Design review of a minibinder against an Rrf2 family transcriptional regulator

The target, an Rrf2 family transcriptional regulator from the PVC group, possibly a single domain of it: MPATLSGMLSMPKQLEYALMVLGDMHGGTPGELFPARALCEKLDIPFDVVSKALQRMKRAEIVRSVQGKYGGYQVIRDLSHLQLSELADVVVGPNAVATCLLPGHKCRHSDSCTIRRAVRRLDQRFHALLADTSVLDLIG

The starting binder, 64 residues long: SIRREIERELRRQLREALRVYRELKRQAREGGLSPEERRRIAKRILRMRIQIRWLLLMLRAVSQ

Predicted complex (target, then binder):
């Protein structure tokens, strides 16, 4: 077994952390605001990655923020109608699903045609599944 | 084949994730846990559930 295969099949950390914070906020009290540091402490996940993910989700109108001492984040999208592919594009980047199924894998032109074609077909099928699976399907 | 190798690794990861998940569920059933301990276990269960569901999606893509 190639030593890198196990690492290559892992969920991207940015997506994992986004799902965790959305899950925690979704399970909370209606109207509750969640400061980013409090989410990270509660969930034991890195502040720098989570803070960037929250800002990206804010720009995409998945969450909103309230400024100030008692401020924080709040989910504003219906997570049963937010597809995983959309969330992945927002928090990982526009080609996160289209370029590589395996996080950390660098796509190279030198890959054999047979292996590259097989990986591309799996990536296409996985992308289709992500487009047809809601965030709530994973966190609920 | 590479498809079969990917499937084998995903199934290995799923077995390990399920083992961890079952242990966390067992711990959640224990008496005498503080509210803080219960919250910590609940969040670890959430993390494992997300990972298990992700692995199931990848296995569906690979097994078609």
């Amino acid at each position: 077994m190639p030593a890198t295969l196990s690492g290559m099949l892992s969920m991207p950390k940015q997506l994992e952390y986004a799902l965790m914070v959305l899950g925690d906020m979704h399970g909370g009290t209606p109207g509750e605001l969640f400061p980013a540091r409090a989410l990270c402490e509660k969930l034991d996940i890195p502040f720098d990655v989570v803070s960037k993910a929250l800002q990206r989700m804010k720009r995409a109108e998945i969450v909103r923020s309230v400024q100030g001492k008692y401020g924080g984040y709040q989910v504003i999208r219906d997570l049963s109608h937010l597809q995983l592919s959309e969330l992945a594009d927002v928090v990982v980047g526009p080609n996160a699903v289209a370029t590589c199924l395996l996080p950390g894998h660098k796509c190279r032109h030198s890959d054999s045609c047979t292996i590259r074609r097989a990986v591309r077909r799996l990536d296409q099928r996985f992308h289709a599944l992500l487009a047809d699976t809601s965030v709530l399907d994973l966190i609920g | 084949s590479i498809r079969r190798e990917i499937e084998r690794e995903l199934r290995r990861q799923l077995r390990e994730a399920l083992r961890v998940y079952r242990e966390l569920k067992r711990q959640a059933r224990e008496g005498g846990l503080s509210p803080e301990e219960r919250r910590r276990i609940a969040k670890r269960i959430l993390r494992m559930r997300i990972q298990i569901r992700w692995l199931l999606l990848m296995l569906r893509a690979v097994s078609q």

The site was largely helical and hydrophobic. The binder's second helix supplied most of the interface, laying Ile50 among target Met11, Leu19, Met20, Leu138 and Ile139, and Trp54 against target Met11, Pro12, Leu15 and Phe126. Its first helix crossed target Leu5 and Leu9. Every structure and binding effect described here was computed, and none was measured. Each step placed mutations in the incumbent, the best binder so far, and was judged against it.

In step 1, p.Arg47Glu, p.Ile50Ser and p.Gln64Glu made predicted binding much weaker. Binder Arg47 had formed a salt bridge with target Glu16, where glutamate now set like charges together. Ser50 only grazed the hydrophobic patch that isoleucine had filled. Either loss could have outweighed the new backbone hydrogen bond from Glu64 to target Arg125.

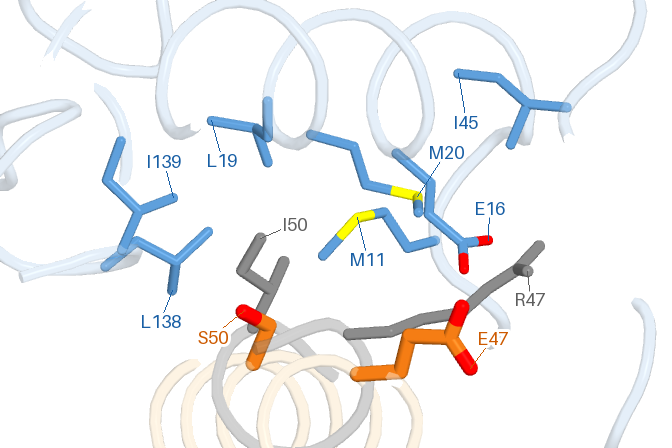
Mutations p.Ile50Ser and p.Arg47Glu near target Met11, Glu16, Met20 and Leu138, with old side chains gray, new ones orange and target residues blue. Dashes in these pictures mark polar contacts in a single prediction; the text goes by what most predictions agree on, which may be fewer bonds.

Carrying p.Glu9Leu, p.Trp54Val and p.Ala61Lys in step 2, the binder was severely impaired in predicted binding. It could not be placed reliably, so the new contacts were unknown. Valine was plausibly too small to replace the tryptophan ring, and lysine brought bulk and positive charge to a position that had rested against target Arg125.

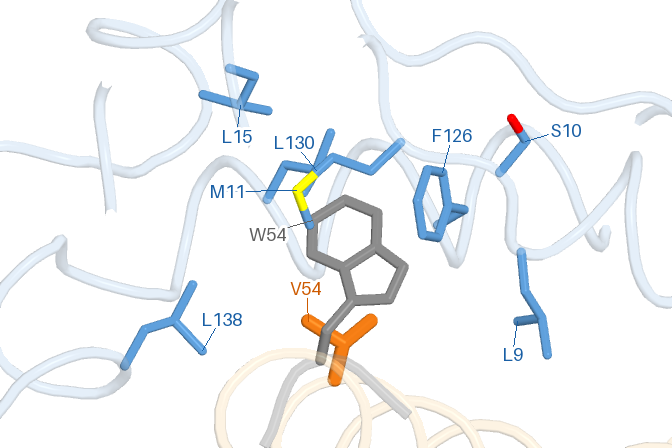
Mutation p.Trp54Val with target Met11, Leu15 and Phe126.

For p.Gln51Met, p.Arg53Met and p.Trp54Phe in step 3, the computed binding outlook was negative. Binder Met53 still lay against target Leu138 but could not reproduce arginine's hydrogen bonds to the backbone of Asp137, Leu138 and Gly140. Phe54 kept target Met11 and Phe126 and added Ser10, while losing Pro12 and Leu15. Position 51 made no lasting contact in either form.

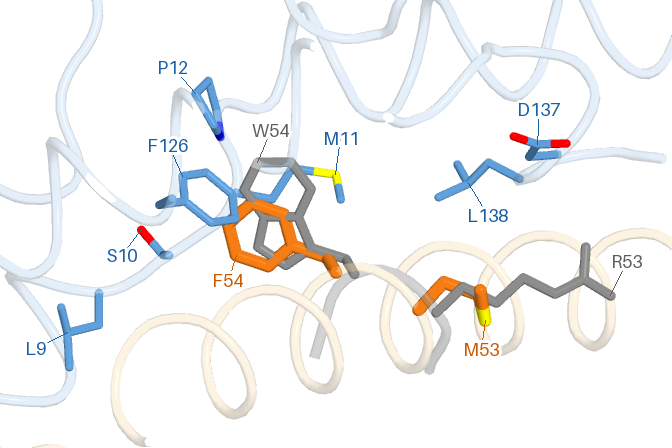
Mutations p.Trp54Phe and p.Arg53Met with target Met11, Pro12, Phe126 and Leu138.

Step 4 entered p.Glu5Lys, p.Ile50Thr and p.Arg53Val, a predicted regression from the incumbent. Smaller and more polar than isoleucine, binder Thr50 kept only target Met11 and Leu138. Val53 gave up the backbone hydrogen bonds, and a new one from binder Arg49 to target Leu138 apparently did not compensate. Position 5 stayed peripheral.

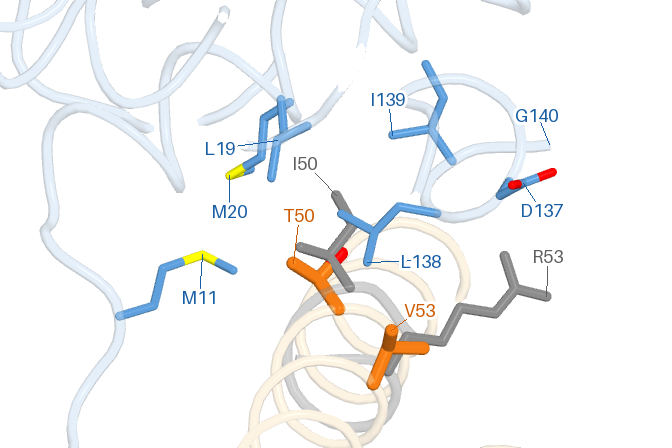
Mutations p.Ile50Thr and p.Arg53Val with target Met11, Leu19, Leu138 and Gly140.

Introducing p.Glu9Gln, p.Leu46Glu and p.Val62Ala in step 5 brought no real shift in predicted binding, and the incumbent stayed. Binder Gln9 exchanged target Leu5 for Met1 while keeping Leu9. Position 46 remained marginal, and Ala62 loosened valine's contact with target Leu122. These edges of the interface seemed tolerant.

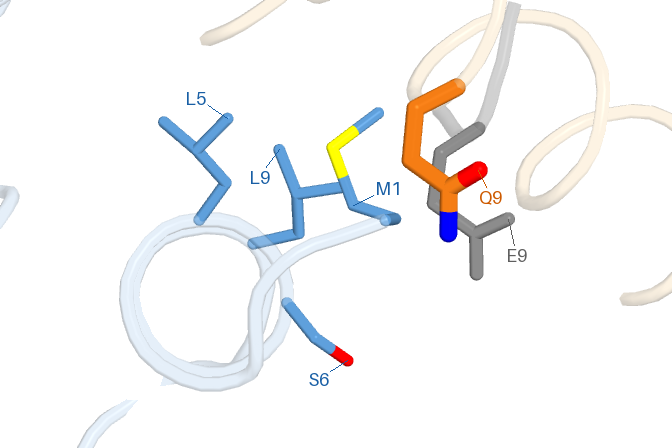
Mutation p.Glu9Gln with target Met1, Leu5 and Leu9.

In step 6, p.Trp54Leu, p.Leu57Ser and p.Met58Ser made modelled binding far weaker, leaving no trustworthy placement of the binder. The original side chains had formed a hydrophobic face covering target Leu9, Met11, Phe126 and Thr133. Shrinking all three, and making two polar, probably removed too much of it.

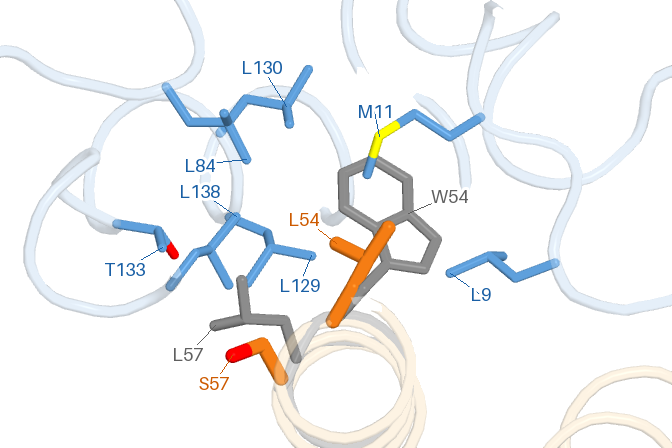
Mutations p.Trp54Leu and p.Leu57Ser with target Leu9, Met11, Thr133 and Leu138.

With p.Gln13Asn, p.Leu57Phe and p.Ala61Asn in step 7, the binder was expected to bind much less well than the incumbent. Binder Phe57 spread beyond target Thr133 to Leu129 and Leu138, and Asn61 hydrogen-bonded to the backbone of target Leu122 and Phe126 but left Arg125. Asn13 fell out of reach. Binder Ile50 also lost target Met20, and Arg53 lost Gly140, suggesting that the added bulk had displaced the helix.

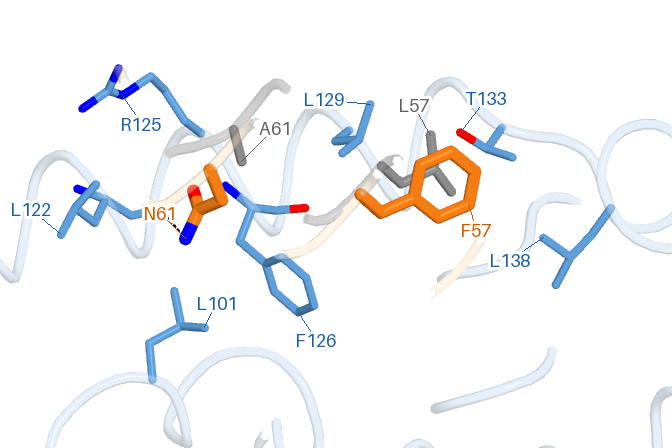
Mutations p.Ala61Asn and p.Leu57Phe with target Leu122, Arg125, Phe126 and Thr133.

The predicted outlook for step 8, with p.Glu9Asn, p.Arg49Leu and p.Leu57Phe, was strongly negative. Binder Asn9 left target Leu5 and Leu9 for Met1, and Leu49 lost a faint contact with the target's C-terminus. Phe57 again touched more than leucine had, adding target Phe126, Leu129 and Leu130. The contacts did not explain so large a decline.

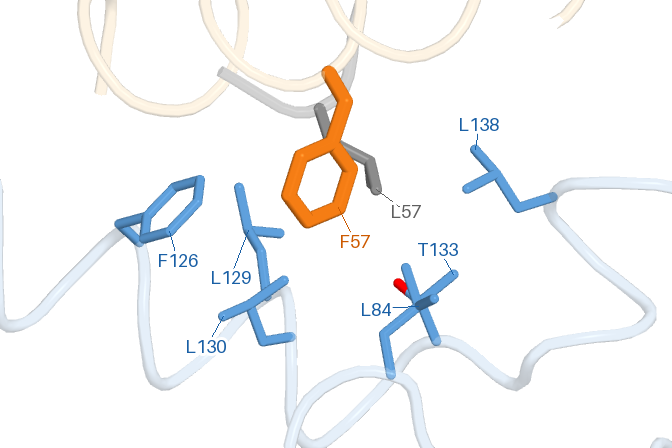
Mutation p.Leu57Phe with target Phe126, Leu129, Leu130 and Thr133.

Step 9, combining p.Ile50Leu, p.Leu57Phe and p.Arg60Leu, was computed to fall behind the incumbent. Although the same size as isoleucine, binder Leu50 retained only target Leu19 and Leu138, which suggested that shape mattered in this patch. Phe57 added target Phe126, Leu60 kept target Leu129, and binder Arg53 again lost its bond to Gly140.

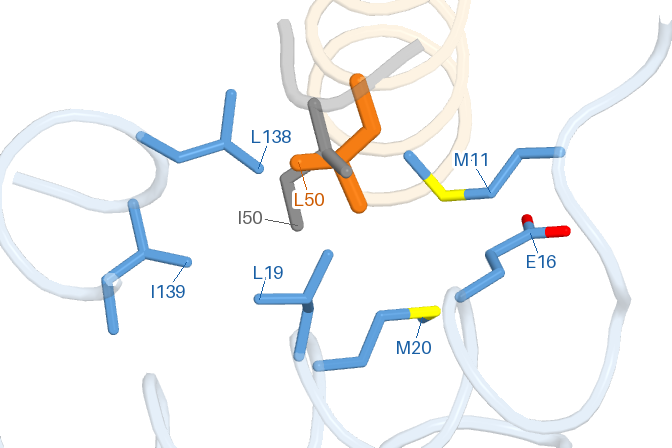
Mutation p.Ile50Leu with target Met11, Leu19, Met20 and Leu138.

Introducing p.Arg47Glu, p.Leu57Lys and p.Gln64Asp in step 10 gave a decline in predicted binding. Binder Glu47 again faced the like charge of target Glu16. Lys57 reached toward target Asp137 without forming a salt bridge, and Asp64 made a backbone hydrogen bond to target Arg125. The core also shifted, as binder Ile50 left target Met11 and Trp54 traded Pro12 and Leu15 for Leu84 and Leu129.

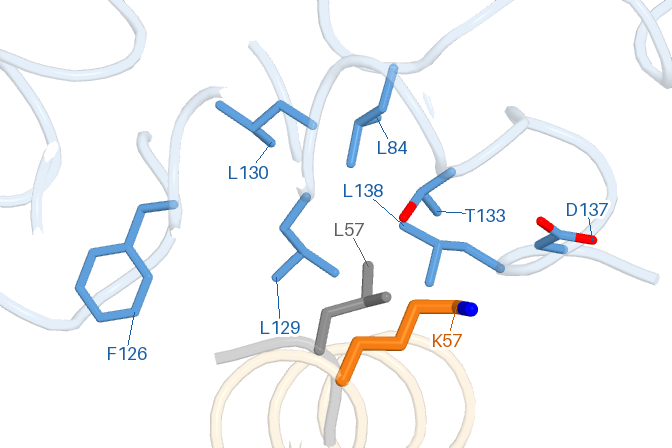
Mutation p.Leu57Lys with target Leu129, Thr133 and Asp137.

In step 11, p.Arg49Lys, p.Arg53Lys and p.Leu57Asn weakened predicted binding sharply. Binder Lys53 preserved the charge but none of the backbone hydrogen bonds, so arginine's broad guanidinium group, with its several donors, seemed to be what suited the target's C-terminus. Asn57 merely brushed target Thr133 and its neighbors, and Lys49 made no stable contact.

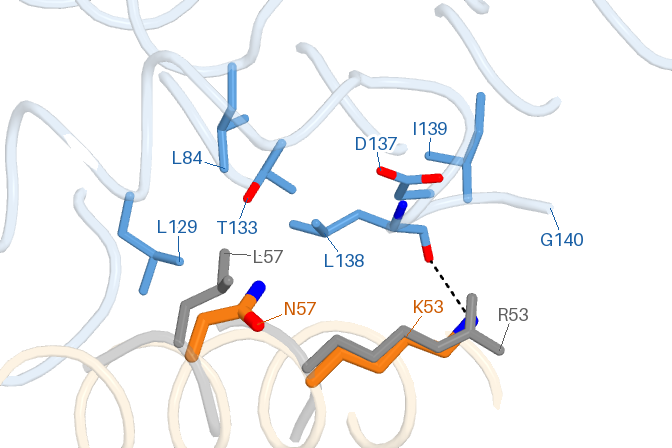
Mutations p.Arg53Lys and p.Leu57Asn with target Thr133, Asp137, Leu138 and Gly140.

Carrying p.Glu9Val, p.Gln51His and p.Leu57Gly in step 12, the binder was impaired in modelled binding. Its Val9 touched target Met1 and Leu9, while His51 remained unengaged. Gly57, with no side chain and a poor fit to helices generally, lost target Thr133. Binder Trp54 slipped off target Pro12, Leu15 and Phe126, perhaps for want of its neighbor's support.

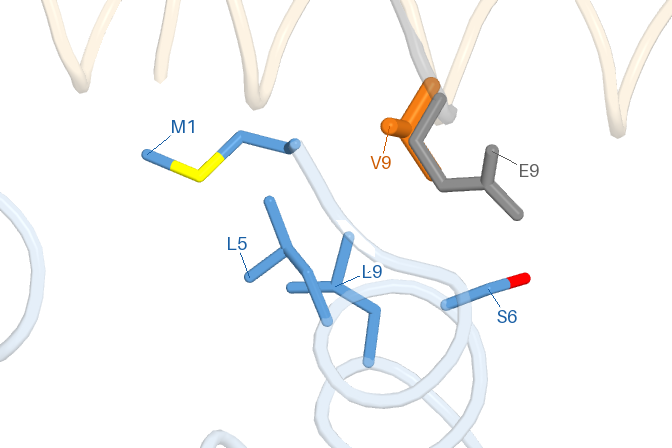
Mutation p.Glu9Val with target Met1, Leu5 and Leu9.

For p.Leu10Val, p.Arg47Lys and p.Arg49Leu in step 13, the computed outlook was neutral, and none was kept. Binder Val10 still met target Leu9, and position 49 stayed at the fringe. Lys47 lost the salt bridge and only skimmed target Glu16 and Met20. The bridge therefore looked dispensable, at least while position 47 stayed positive.

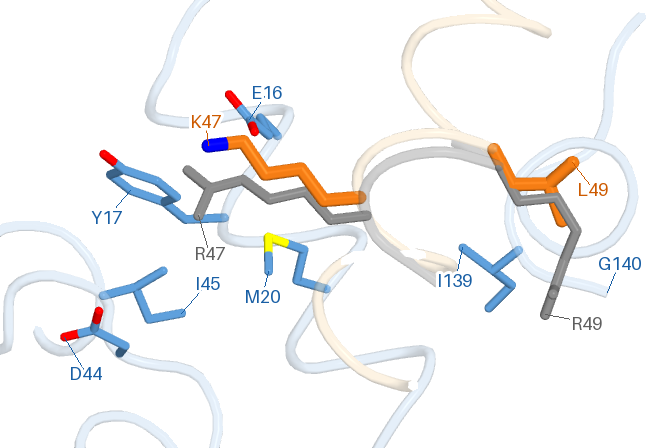
Mutations p.Arg47Lys and p.Arg49Leu with target Glu16, Met20, Ile139 and Gly140.

Step 14 entered p.Gln13Arg, p.Lys43Arg and p.Leu56Arg, a predicted improvement on the incumbent. Where glutamine had hardly reached, binder Arg13 hydrogen-bonded to the side chain and backbone of target Ser6 and lay against Leu9. Binder Arg43 kept target Leu43 and added a salt bridge to Asp44, while Arg56 stayed clear of the target. The first helix also gained contact with target Met1 and Leu5. Longer reach to polar partners at the rim was a plausible cause, though no mutation was isolated. All three were carried forward.

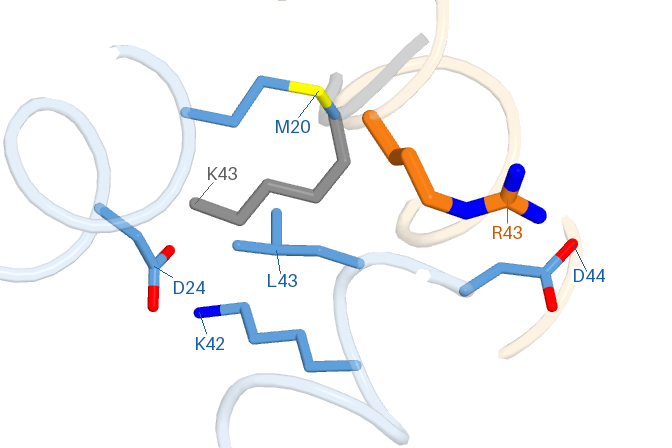
Mutation p.Lys43Arg with target Lys42, Leu43 and Asp44.

Introducing p.Ile2Met, p.Gln51Arg and p.Met58Ala in step 15 gave a gain in predicted binding, and this design became the incumbent. Binder Met2 reached target Ala118 and Val119, where isoleucine had touched Leu5. Gln51, which by then hydrogen-bonded to target Glu16, gave way to an arginine that formed a salt bridge with it, despite nearby target Lys13. Ala58 kept target Leu9 but released Phe126, possibly making room for binder Trp54, which gained packing and a backbone hydrogen bond at target Met8. Binder Arg13 picked up target Ser10 while losing the Ser6 backbone. The credit could not be divided among the three.

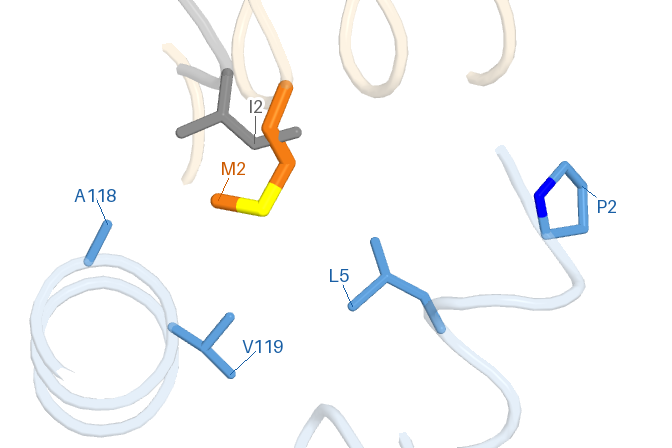
Mutation p.Ile2Met with target Leu5, Ala118 and Val119.

In step 16, p.Arg3Glu, p.Leu46Gln and p.Arg49Leu left predicted binding about the same and were not retained. Binder Glu3 removed a like-charge pairing with target Arg125, Gln46 swapped packing on target Met20 for a hydrogen bond to the Ile139 backbone, and Leu49 was out of contact. Binder Arg53 lost its bonds to target Asp137 and Gly140, so gains and losses may have cancelled.

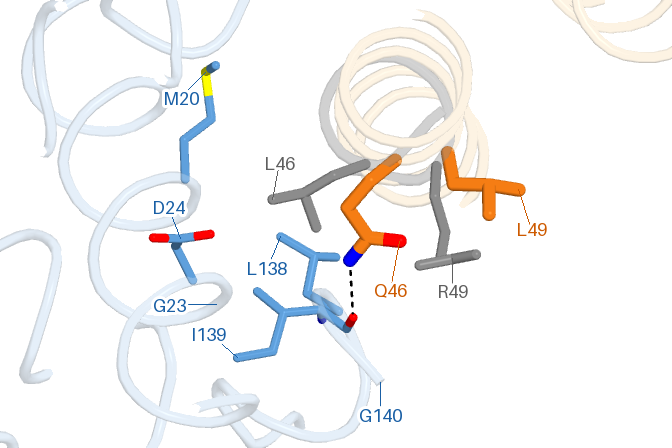
Mutations p.Leu46Gln and p.Arg49Leu with target Met20, Ile139 and Gly140.

With p.Arg43Glu, p.Ile50Ala and p.Arg53Trp in step 17, the binder was predicted to be far weaker than the incumbent. Its Glu43 lost contact with target Asp44, as would be expected of two acids. Ala50 left the hydrophobic patch nearly empty, and Trp53 lay on target Leu138 without the backbone hydrogen bonds. Binder Leu57 also came away from target Thr133.

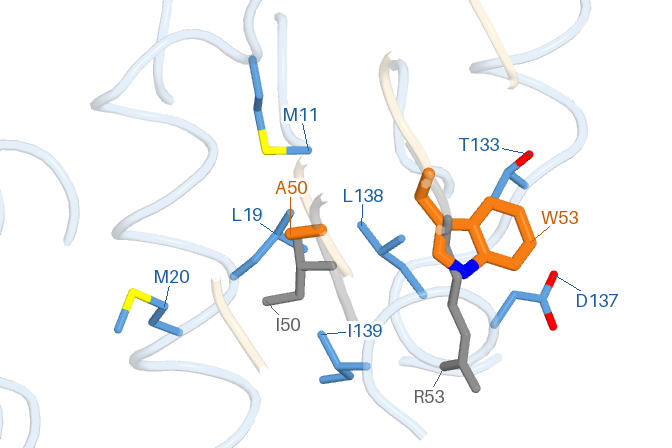
Mutations p.Arg53Trp and p.Ile50Ala with target Met11, Leu19, Asp137 and Leu138.

The modelled outlook for p.Leu57Arg, p.Arg60Ala and p.Ala61Val in step 18 was negative. Binder Arg57 gained a salt bridge to target Asp137 but left Thr133, and Arg53 lost its own bond to Asp137. Ala60 no longer reached target Leu129, and Val61 exchanged target Phe126 for Leu129. With binder Ile50 off target Met11 and Trp54 no longer bonded to Met8, the new bridge seemed to come with a disturbed core.

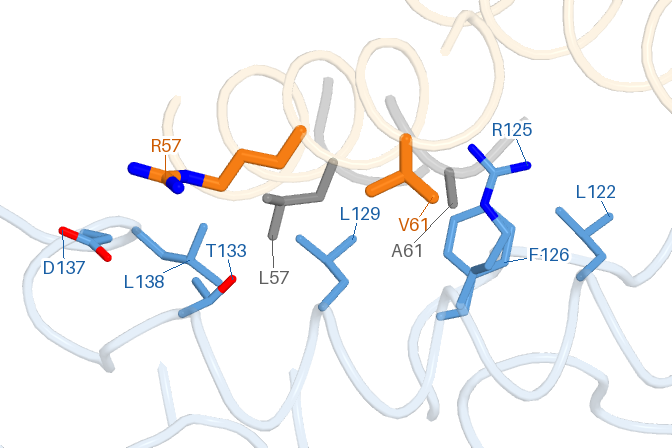
Mutations p.Leu57Arg and p.Ala61Val with target Arg125, Phe126, Thr133 and Asp137.

Step 19, with p.Met2Leu, p.Glu9Gln and p.Arg47Phe, was a computed regression from the incumbent. Binder Leu2 lost methionine's close contact with target Ala118 and Val119, while position 9 remained marginal. Phe47 added packing on target Glu16 and Ile45 but removed a positive charge beside that acid, which may have cost more. Binder Ala61 also lost its backbone hydrogen bond to target Arg125.

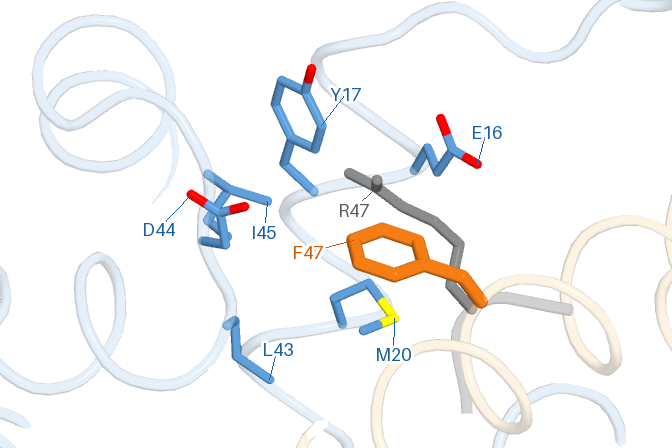
Mutation p.Arg47Phe with target Glu16, Met20 and Ile45.

The best design overall came from step 15 and had a confidently predicted interface. It carried p.Ile2Met, p.Gln13Arg, p.Lys43Arg, p.Gln51Arg, p.Leu56Arg and p.Met58Ala.

Its sequence was: SMRREIERELRRRLREALRVYRELKRQAREGGLSPEERRRIARRILRMRIRIRWLRLALRAVSQ

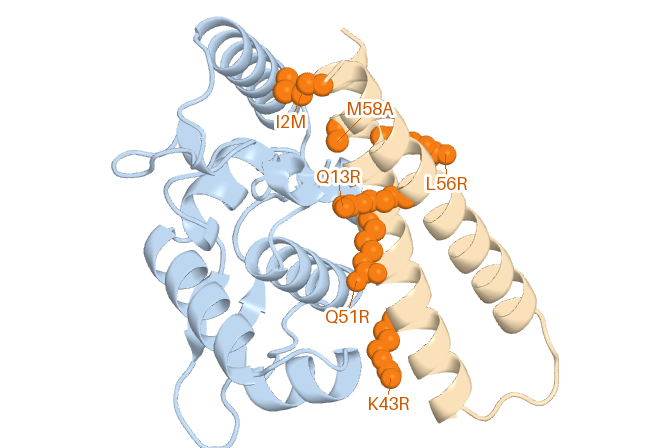
The whole final complex, with the target pale blue, the binder pale orange and side chains that differ from the start as orange spheres.

Because mutations always came in groups, the preferences at single positions remained inferences. The predictions favored a core on the binder's second helix, with Ile50 filling the patch around target Met11, Leu19 and Met20, Trp54 lying between target Met11 and Phe126, and Arg53 donating hydrogen bonds to the target's C-terminal backbone. They also favored a medium-sized hydrophobic leucine at 57 against target Thr133 and a small alanine at 61 against target Arg125 and Phe126. Every design that replaced any of these was predicted to bind less well, even when the replacement touched more of the target.

Around that core, the predictions favored positive side chains at binder positions 43, 47 and 51, facing target Asp44 and Glu16, a long hydrogen-bond donor at 13, and methionine at 2 reaching target Ala118 and Val119. Alanine was accommodated at 58, and positions 3, 46, 49 and 62 appeared forgiving. They disfavored acids at 43 and 47, smaller or differently shaped side chains at 50 and 54, aromatic, polar or charged ones at 57, and added bulk at 61.